# Nanobody substitutions against a Chryseobacterium ACT domain-containing protein

Target, an ACT domain-containing protein from Chryseobacterium: MKKEHKEYTITAYTEDCLGLISRINAIFSRRRISMVNFNMGPVETENIRKFVITIRETEESVQKITRQMEKQVDILEVHYHRNPYFTAIEHAS

Starting nanobody, numbered sequentially along the chain: QVQLVESGGGLVQAGGSLRLSCAASGFTFSTHLMYWYRQAPGKEREWVAAIMARINIAEYADSVKGRFTISRDNAKNTVYLQMNSLKPEDTAVYYCYVYDYGNYWGQGTQVTVSA

Computed backbone of the complex, before any changes:
């Protein structure tokens, strides 16, 4: 069965709290997923931080990650979308 | 069972406006993130906008920022997409989407923008 990796952007809105970056990173590292990009964006609303994370995975994997992120106490909301311009590289044959 | 029903599509001239609605049922609407996607002929479905449930924040694809506004009415279980300054490249079938123990899509509503 072929599993196609696509590039996804995960956006998480969080309360500003100590150790949050480490906890977010642990979700990805336990799954052995490398982040293509990790950005902490400007705070648009008082006491809210925006994290924008790019990964290359299957959609099934992204769904599991985002559901796990949603369970974190300080993460208010999480969404993802597929980046339309990228398809992950197939293995060399 | 989750149901999403889009409406409000139609034919409009470039520069015009349309307002789409998505009536939702079968889940707790007020606690769920709601999305709009679109699909033009021969292209992949693409994300357009999302509206948060717990915070008053909306997110938009770069191609629609400043022209489209997503909103929700929790009393009516309805999400809206106000589309202003429409361009021919906005022509697509527009879909409402929610995740609730599975992926659920509406049937779509056609938006056609003539030059």

Every structure and effect described here was computed, and none rests on a binding measurement.

## The CDRs along the target's E77–H79 strand

The first mutant combined L33->P in CDR1 with M52->A and I55->L in CDR2, and predicted binding was reduced. Originally, L33 lay against target H79, M52 against target Y13, E77 and H79, and I55 against target Y13. The mutant could not be placed reliably, so the cause stayed unclear, and the starting sequence remained the working design.

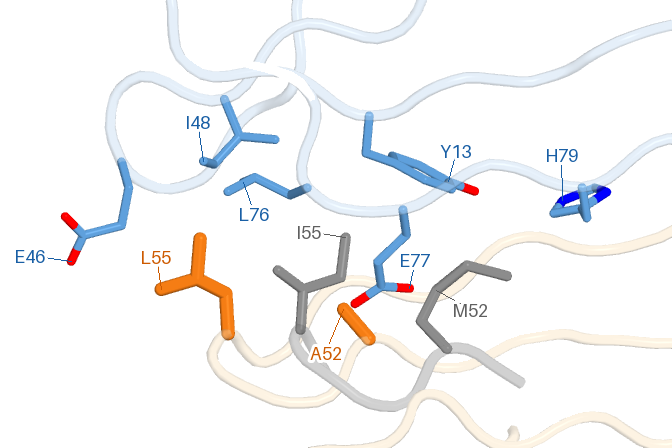
I55->L and M52->A near target Y13, E77 and H79, with old side chains gray, new ones orange and target residues blue. Here and below, any dashes link polar atoms that lie close in one sampled model; the text goes by what most predictions agree on, which may be fewer bonds.

With L33->P, A50->T in CDR2 and Y99->H in CDR3, predicted binding improved, and this mutant became the working design. Position 33 shifted from target H79 to E77, while T50 reached H79, which alanine had not steadily touched. Position 99 left the target's helical R67 for Y80 on the strand. Framework E44 gained a hydrogen bond to the backbone of target Y85, although binder W47 lost target H79 and binder R54 stopped packing against target L76. Threonine's extra bulk may have filled space beside the strand, but no substitution could be credited alone.

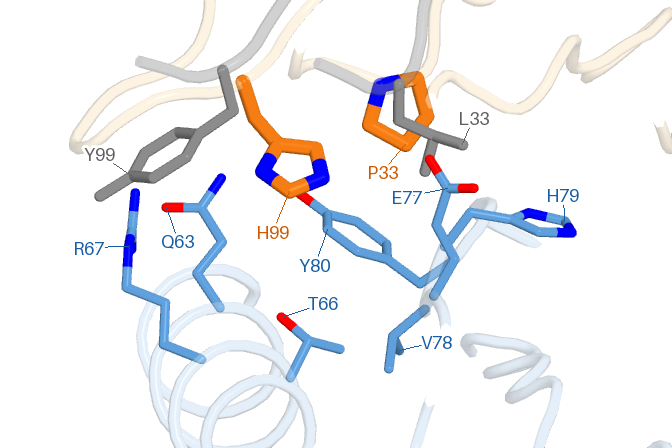
L33->P and Y99->H with target R67, E77, H79 and Y80.

Computed binding fell sharply for P33->K, T50->S and CDR3's G102->Y. P33 and T50 had rested on target E77 and H79, and G102 had only grazed target Q63 and R67. No dependable pose emerged. Serine lacks threonine's methyl group, and lysine and tyrosine need much more room than the residues they replaced, so lost packing and crowding were both plausible.

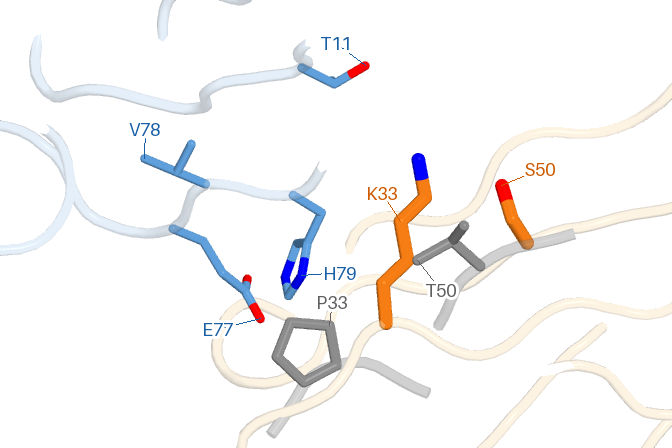
P33->K and T50->S with target E77, V78 and H79.

## CDR3 and the target's Q63–R67 helix

The CDR3 pair H99->N and Y101->N ranked worse than the working design. H99 had packed against target Y80, whereas asparagine only brushed Y80 and Q63. At 101, packing against target R67 gave way to a hydrogen bond with it. That bond apparently did not repay the loss of the broad ring surfaces.

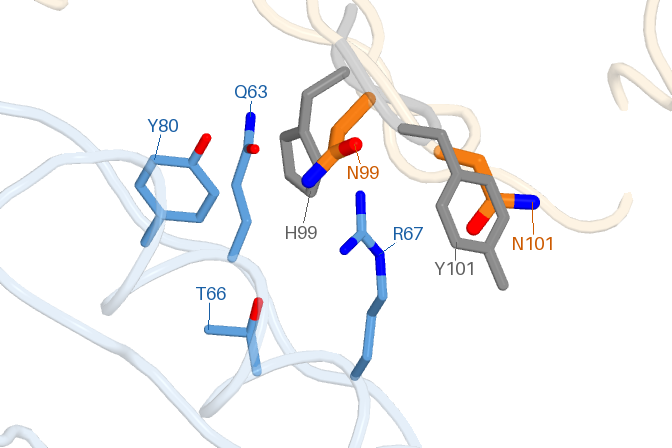
H99->N and Y101->N with target Q63, R67 and Y80.

A mutant carrying P33->A and G102->V was less likely to bind, by the model. Alanine kept little of proline's contact with target E77, and valine lost even glycine's faint touch on target Q63 and R67. Binder E44's bond to the target Y85 backbone also disappeared. Proline's rigidity and glycine's freedom may each have helped shape their loops.

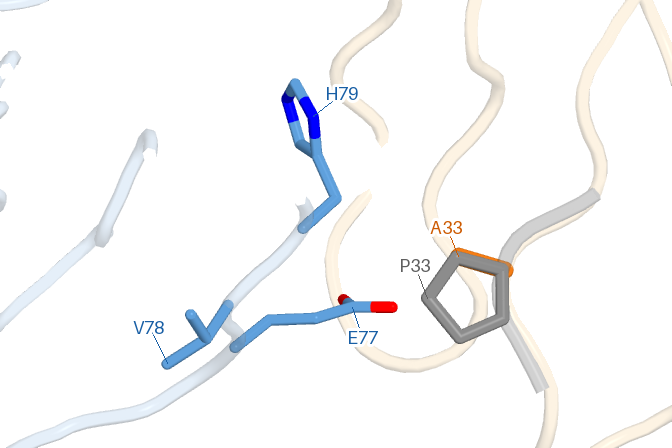
P33->A beside target E77, V78 and H79.

Next came H32->L in CDR1 with the reversions T50->A and H99->Y, and computed binding went down. Position 32 had no lasting target contact either way, and A50 still touched target H79. The clearest change was at 99, where tyrosine left target Y80 for Q63 and R67, suggesting that histidine was better suited to reaching the strand.

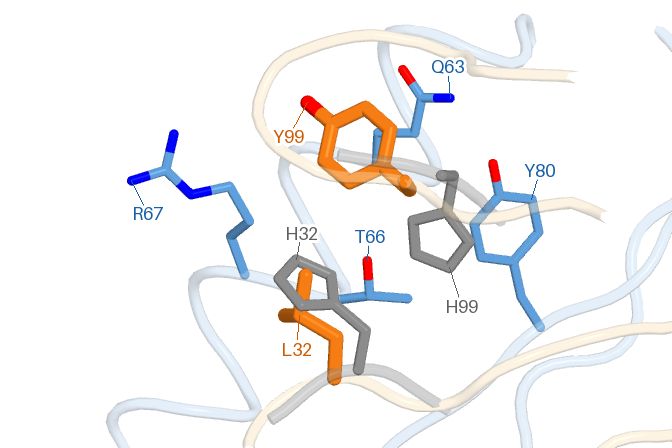
H99->Y and H32->L, shown with target Q63, R67 and Y80.

## CDR2 beside target Y13

T31->I in CDR1 together with M52->A ranked far better, and both passed into the working design. Neither residue at 31 held a steady target contact. M52 had packed against target Y13, E77 and H79, while alanine merely skimmed Y13 and E77, and binder P33 now reached H79. Removing the long methionine may have let the loops settle against the strand, though the contacts alone did not explain so large a gain. M52->A had also been in the first mutant, so its effect probably depended on the accompanying residues.

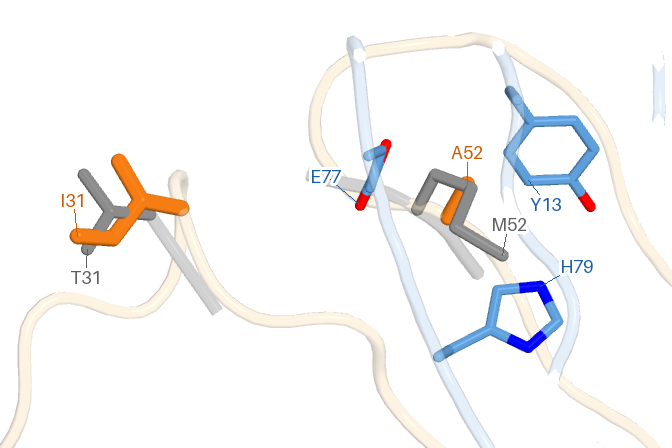
M52->A and T31->I, shown with target Y13, E77 and H79.

Predicted binding was greatly reduced by P33->N, I55->L and I57->S. N33 stayed on target H79 and traded packing on E77 for a hydrogen bond to the target V78 backbone. L55 kept isoleucine's contacts and added packing on target E77, as did binder A52. S57 still touched target Y13, with less nonpolar surface to offer. Binder Y35, however, lost its hydrogen bond to the target Y80 backbone, so the new contacts may have come at the cost of a better fit along the strand.

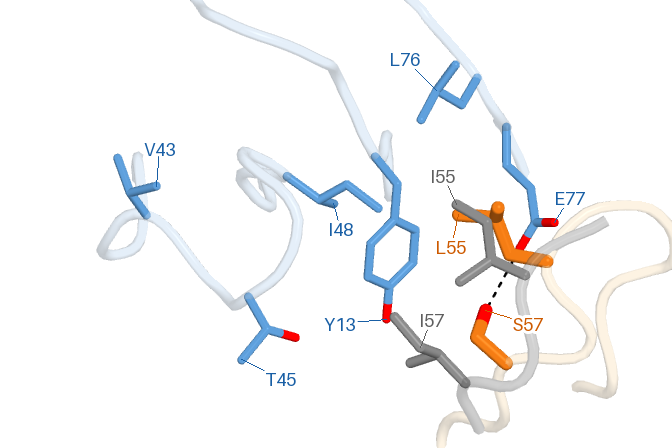
I55->L and I57->S with target Y13, L76 and E77.

## Hydrogen bonds and charges across the interface

The mutant with A53->R, Y97->I and H99->Y ranked far worse and gave no trustworthy pose. A53 had bonded through its backbone to target E77, Y97 had hydrogen-bonded to target E59, and H99 had lain against target Y80. Arginine might seem a natural partner for E77, but the existing bond needed no side chain, and a long one may have crowded the loop.

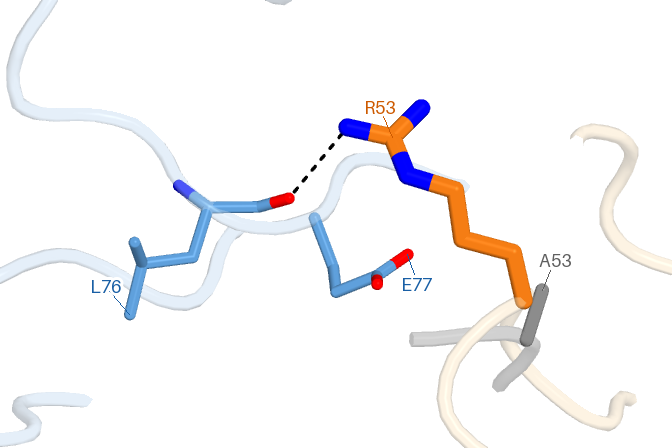
A53->R beside target L76 and E77.

Y35->F in CDR1 and E59->R in CDR2 made binding much less likely, by the model. Y35 had packed on target H79 and Y80 and bonded to the Y80 backbone, which phenylalanine cannot do without a hydroxyl. Binder E59 had touched target H79, hydrogen-bonded to Y13 and formed a salt bridge with K50, where arginine would bring a like charge. The pose was uncertain, and either change could have been responsible.

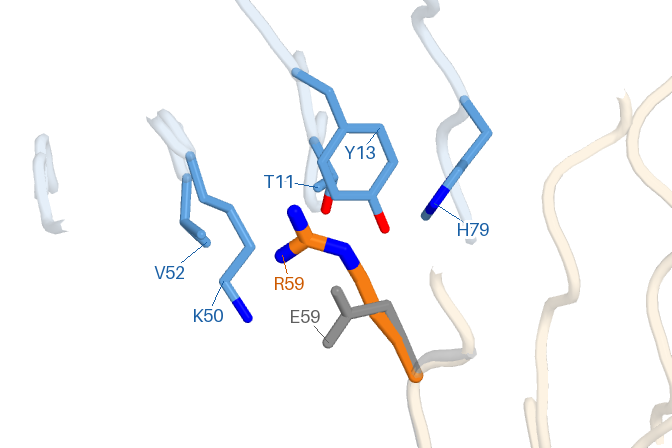
E59->R laid onto the earlier design's pose, with target Y13, K50 and H79.

## The CDR2 turn at target E77

For T50->A, A53->G and I55->L, computed binding dropped steeply. G53 and L55 retained their backbone bonds to target E77, and L55 added target I48 to its packing on Y13 and L76. A50, though, hardly reached target H79. These modest changes did not account well for the size of the drop.

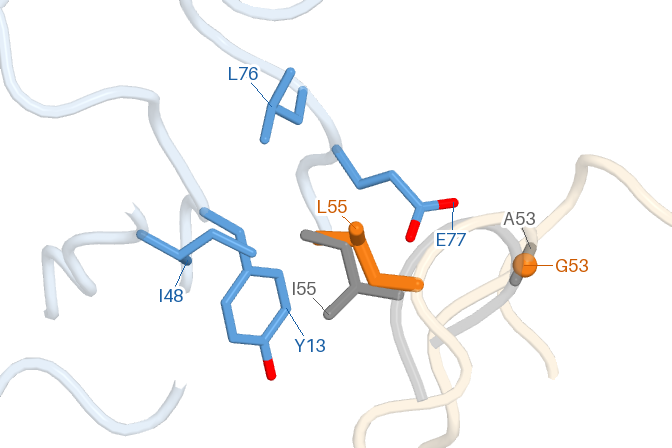
I55->L and A53->G with target Y13, I48, L76 and E77.

When A53->G and I55->L were joined by Y97->H in CDR3, predicted binding improved, giving a new working design. The backbone bonds to target E77 held, and L55 packed on target Y13 but not L76. H97 gave up tyrosine's bond to target E59, binder Y101 left target R67, and binder N103 lost its bond to target Q63. Meanwhile H99 gained a hydrogen bond to the target Y80 backbone, so CDR3 seemed to exchange helix contacts for a firmer hold on the strand. Since the previous mutant shared both CDR2 substitutions, the difference lay in keeping T50, introducing H97, or both.

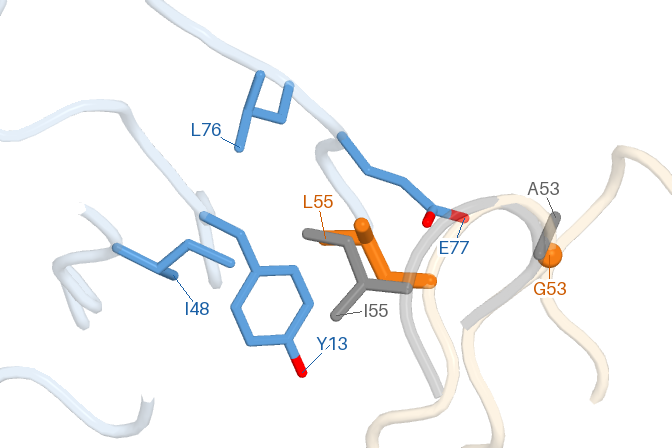
I55->L and A53->G beside target Y13, L76 and E77.

## Side chains facing target Y13, E77 and H79

Y35->L, I57->E and D100->T ranked far worse, with no reliable placement on the target. Y35 had packed on target H79 and bonded to the Y80 backbone, a bond leucine cannot make. Glutamate put a charge where I57 had covered target Y13. D100 had bonded to target R67 through its backbone, which threonine could in principle preserve, though without the complementary charge.

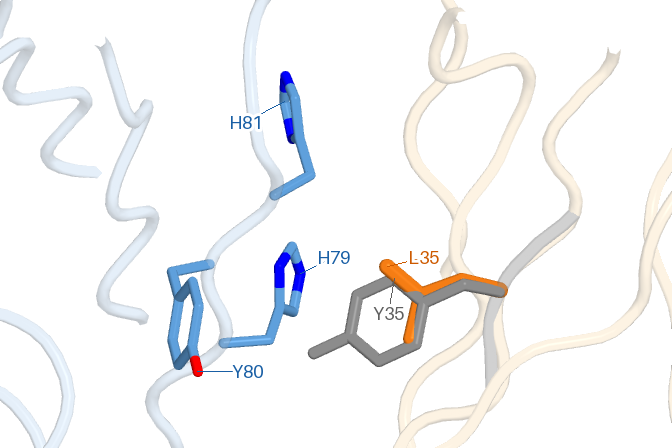
Y35->L laid onto the earlier design's pose, with target H79, Y80 and H81.

I57->R with H99->F also lowered computed binding greatly. R57 kept target Y13 and added packing on I48, a salt bridge with target E44 and hydrogen bonds to T45. F99, whose ring cannot hydrogen-bond as histidine's does, left target Y80 for Q63 and R67, as tyrosine had. Binder P33 regained target E77, but framework Y37 lost its bond to the target R82 backbone and binder R54 stopped packing on target E77. Arginine's new partners apparently could not offset the weakened hold on the strand.

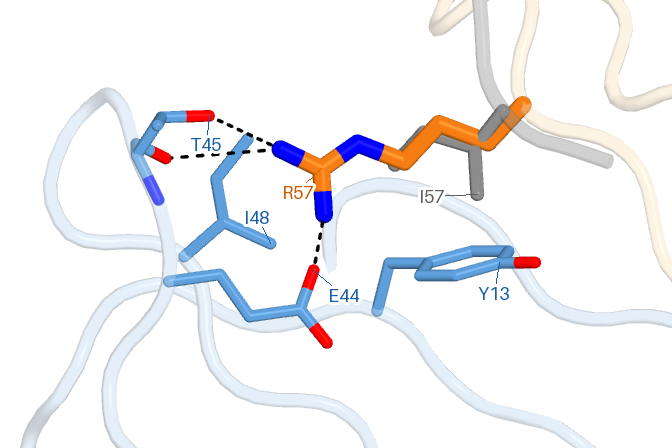
I57->R with target Y13, E44, T45 and I48.

By the model, a mutant with A52->Y and R54->A was far less likely to bind. A52 had sat just within reach of target Y13 and E77, and R54 had packed on E77 and bonded to it through the backbone. No convincing pose was found. Tyrosine may have overfilled position 52, while alanine removed a long, positive side chain beside an acidic target residue.

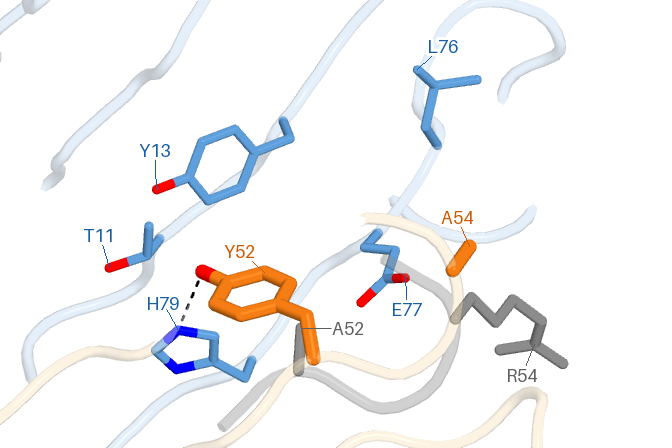
A52->Y and R54->A with target Y13, L76, E77 and H79.

Predicted binding was also much reduced for A52->R, R54->K and CDR3's N103->Q, again without a settled pose. Lysine preserved the charge beside target E77, and glutamine lengthened the amide that had bonded to target E59. Arginine at 52 was the most drastic change, consistent with limited room near target Y13, though it was not tested alone.

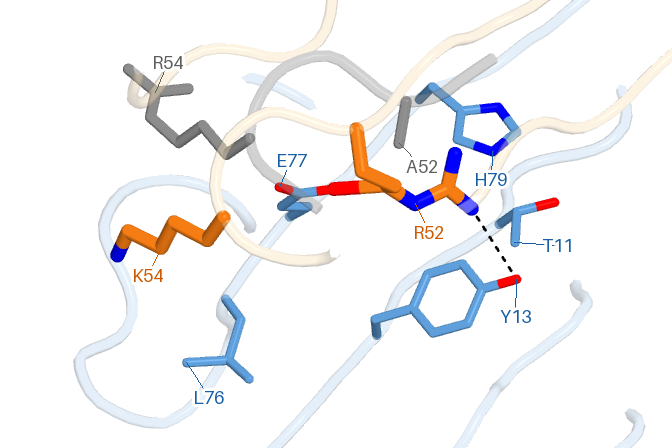
A52->R and R54->K with target Y13, L76, E77 and H79.

Y35->V with I57->K ranked far worse, and its position on the target was unresolved. Valine could supply neither Y35's ring against target H79 nor its bond to the Y80 backbone. Lysine replaced isoleucine's compact nonpolar contact with target Y13 by a flexible, charged chain.

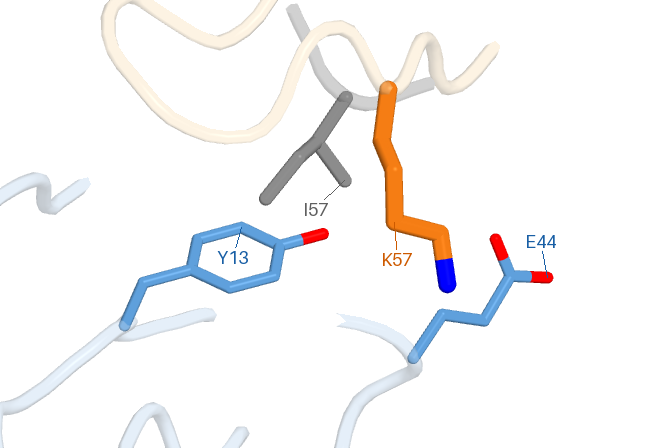
I57->K beside target Y13 and E44.

## The complex and the target's preferences

The best design carried T31->I, L33->P, A50->T, M52->A, A53->G, I55->L, Y97->H and Y99->H. It ranked far better than the start, with a confidently predicted interface.

Its sequence: QVQLVESGGGLVQAGGSLRLSCAASGFTFSIHPMYWYRQAPGKEREWVATIAGRLNIAEYADSVKGRFTISRDNAKNTVYLQMNSLKPEDTAVYYCHVHDYGNYWGQGTQVTVSA

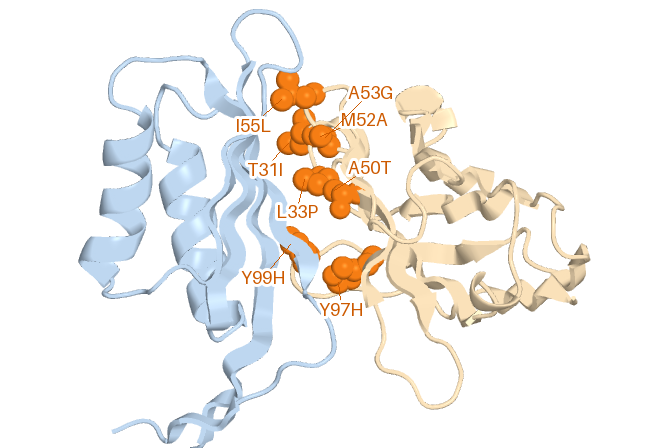
The whole final complex, with the target pale blue, the binder pale orange and side chains that differ from the start as orange spheres.

The predictions favored a binder that follows the target's strand from E77 to R82. Binder P33, Y35 and T50 packed around target H79, the backbone of binder residues 53 to 55 bonded to target E77, and Y35 and H99 bonded to the target Y80 backbone. The framework extended this hold, with Y37 and E44 at target R82 and W47 on target H81. Beside the strand, the model favored nonpolar L55 and I57 against target Y13, and an acidic residue at binder 59 facing target K50. Binder D100 and N103 supplied hydrogen bonds to the target's helix.

The predictions disfavored mutants with bulky residues at 52 or 53, polar or charged residues at 57, replacements of Y35, or residues at 99 that let go of target Y80. Because substitutions always came in groups, each of these preferences is an inference. New polar contacts repeatedly failed to improve predicted binding when the hold on the strand loosened.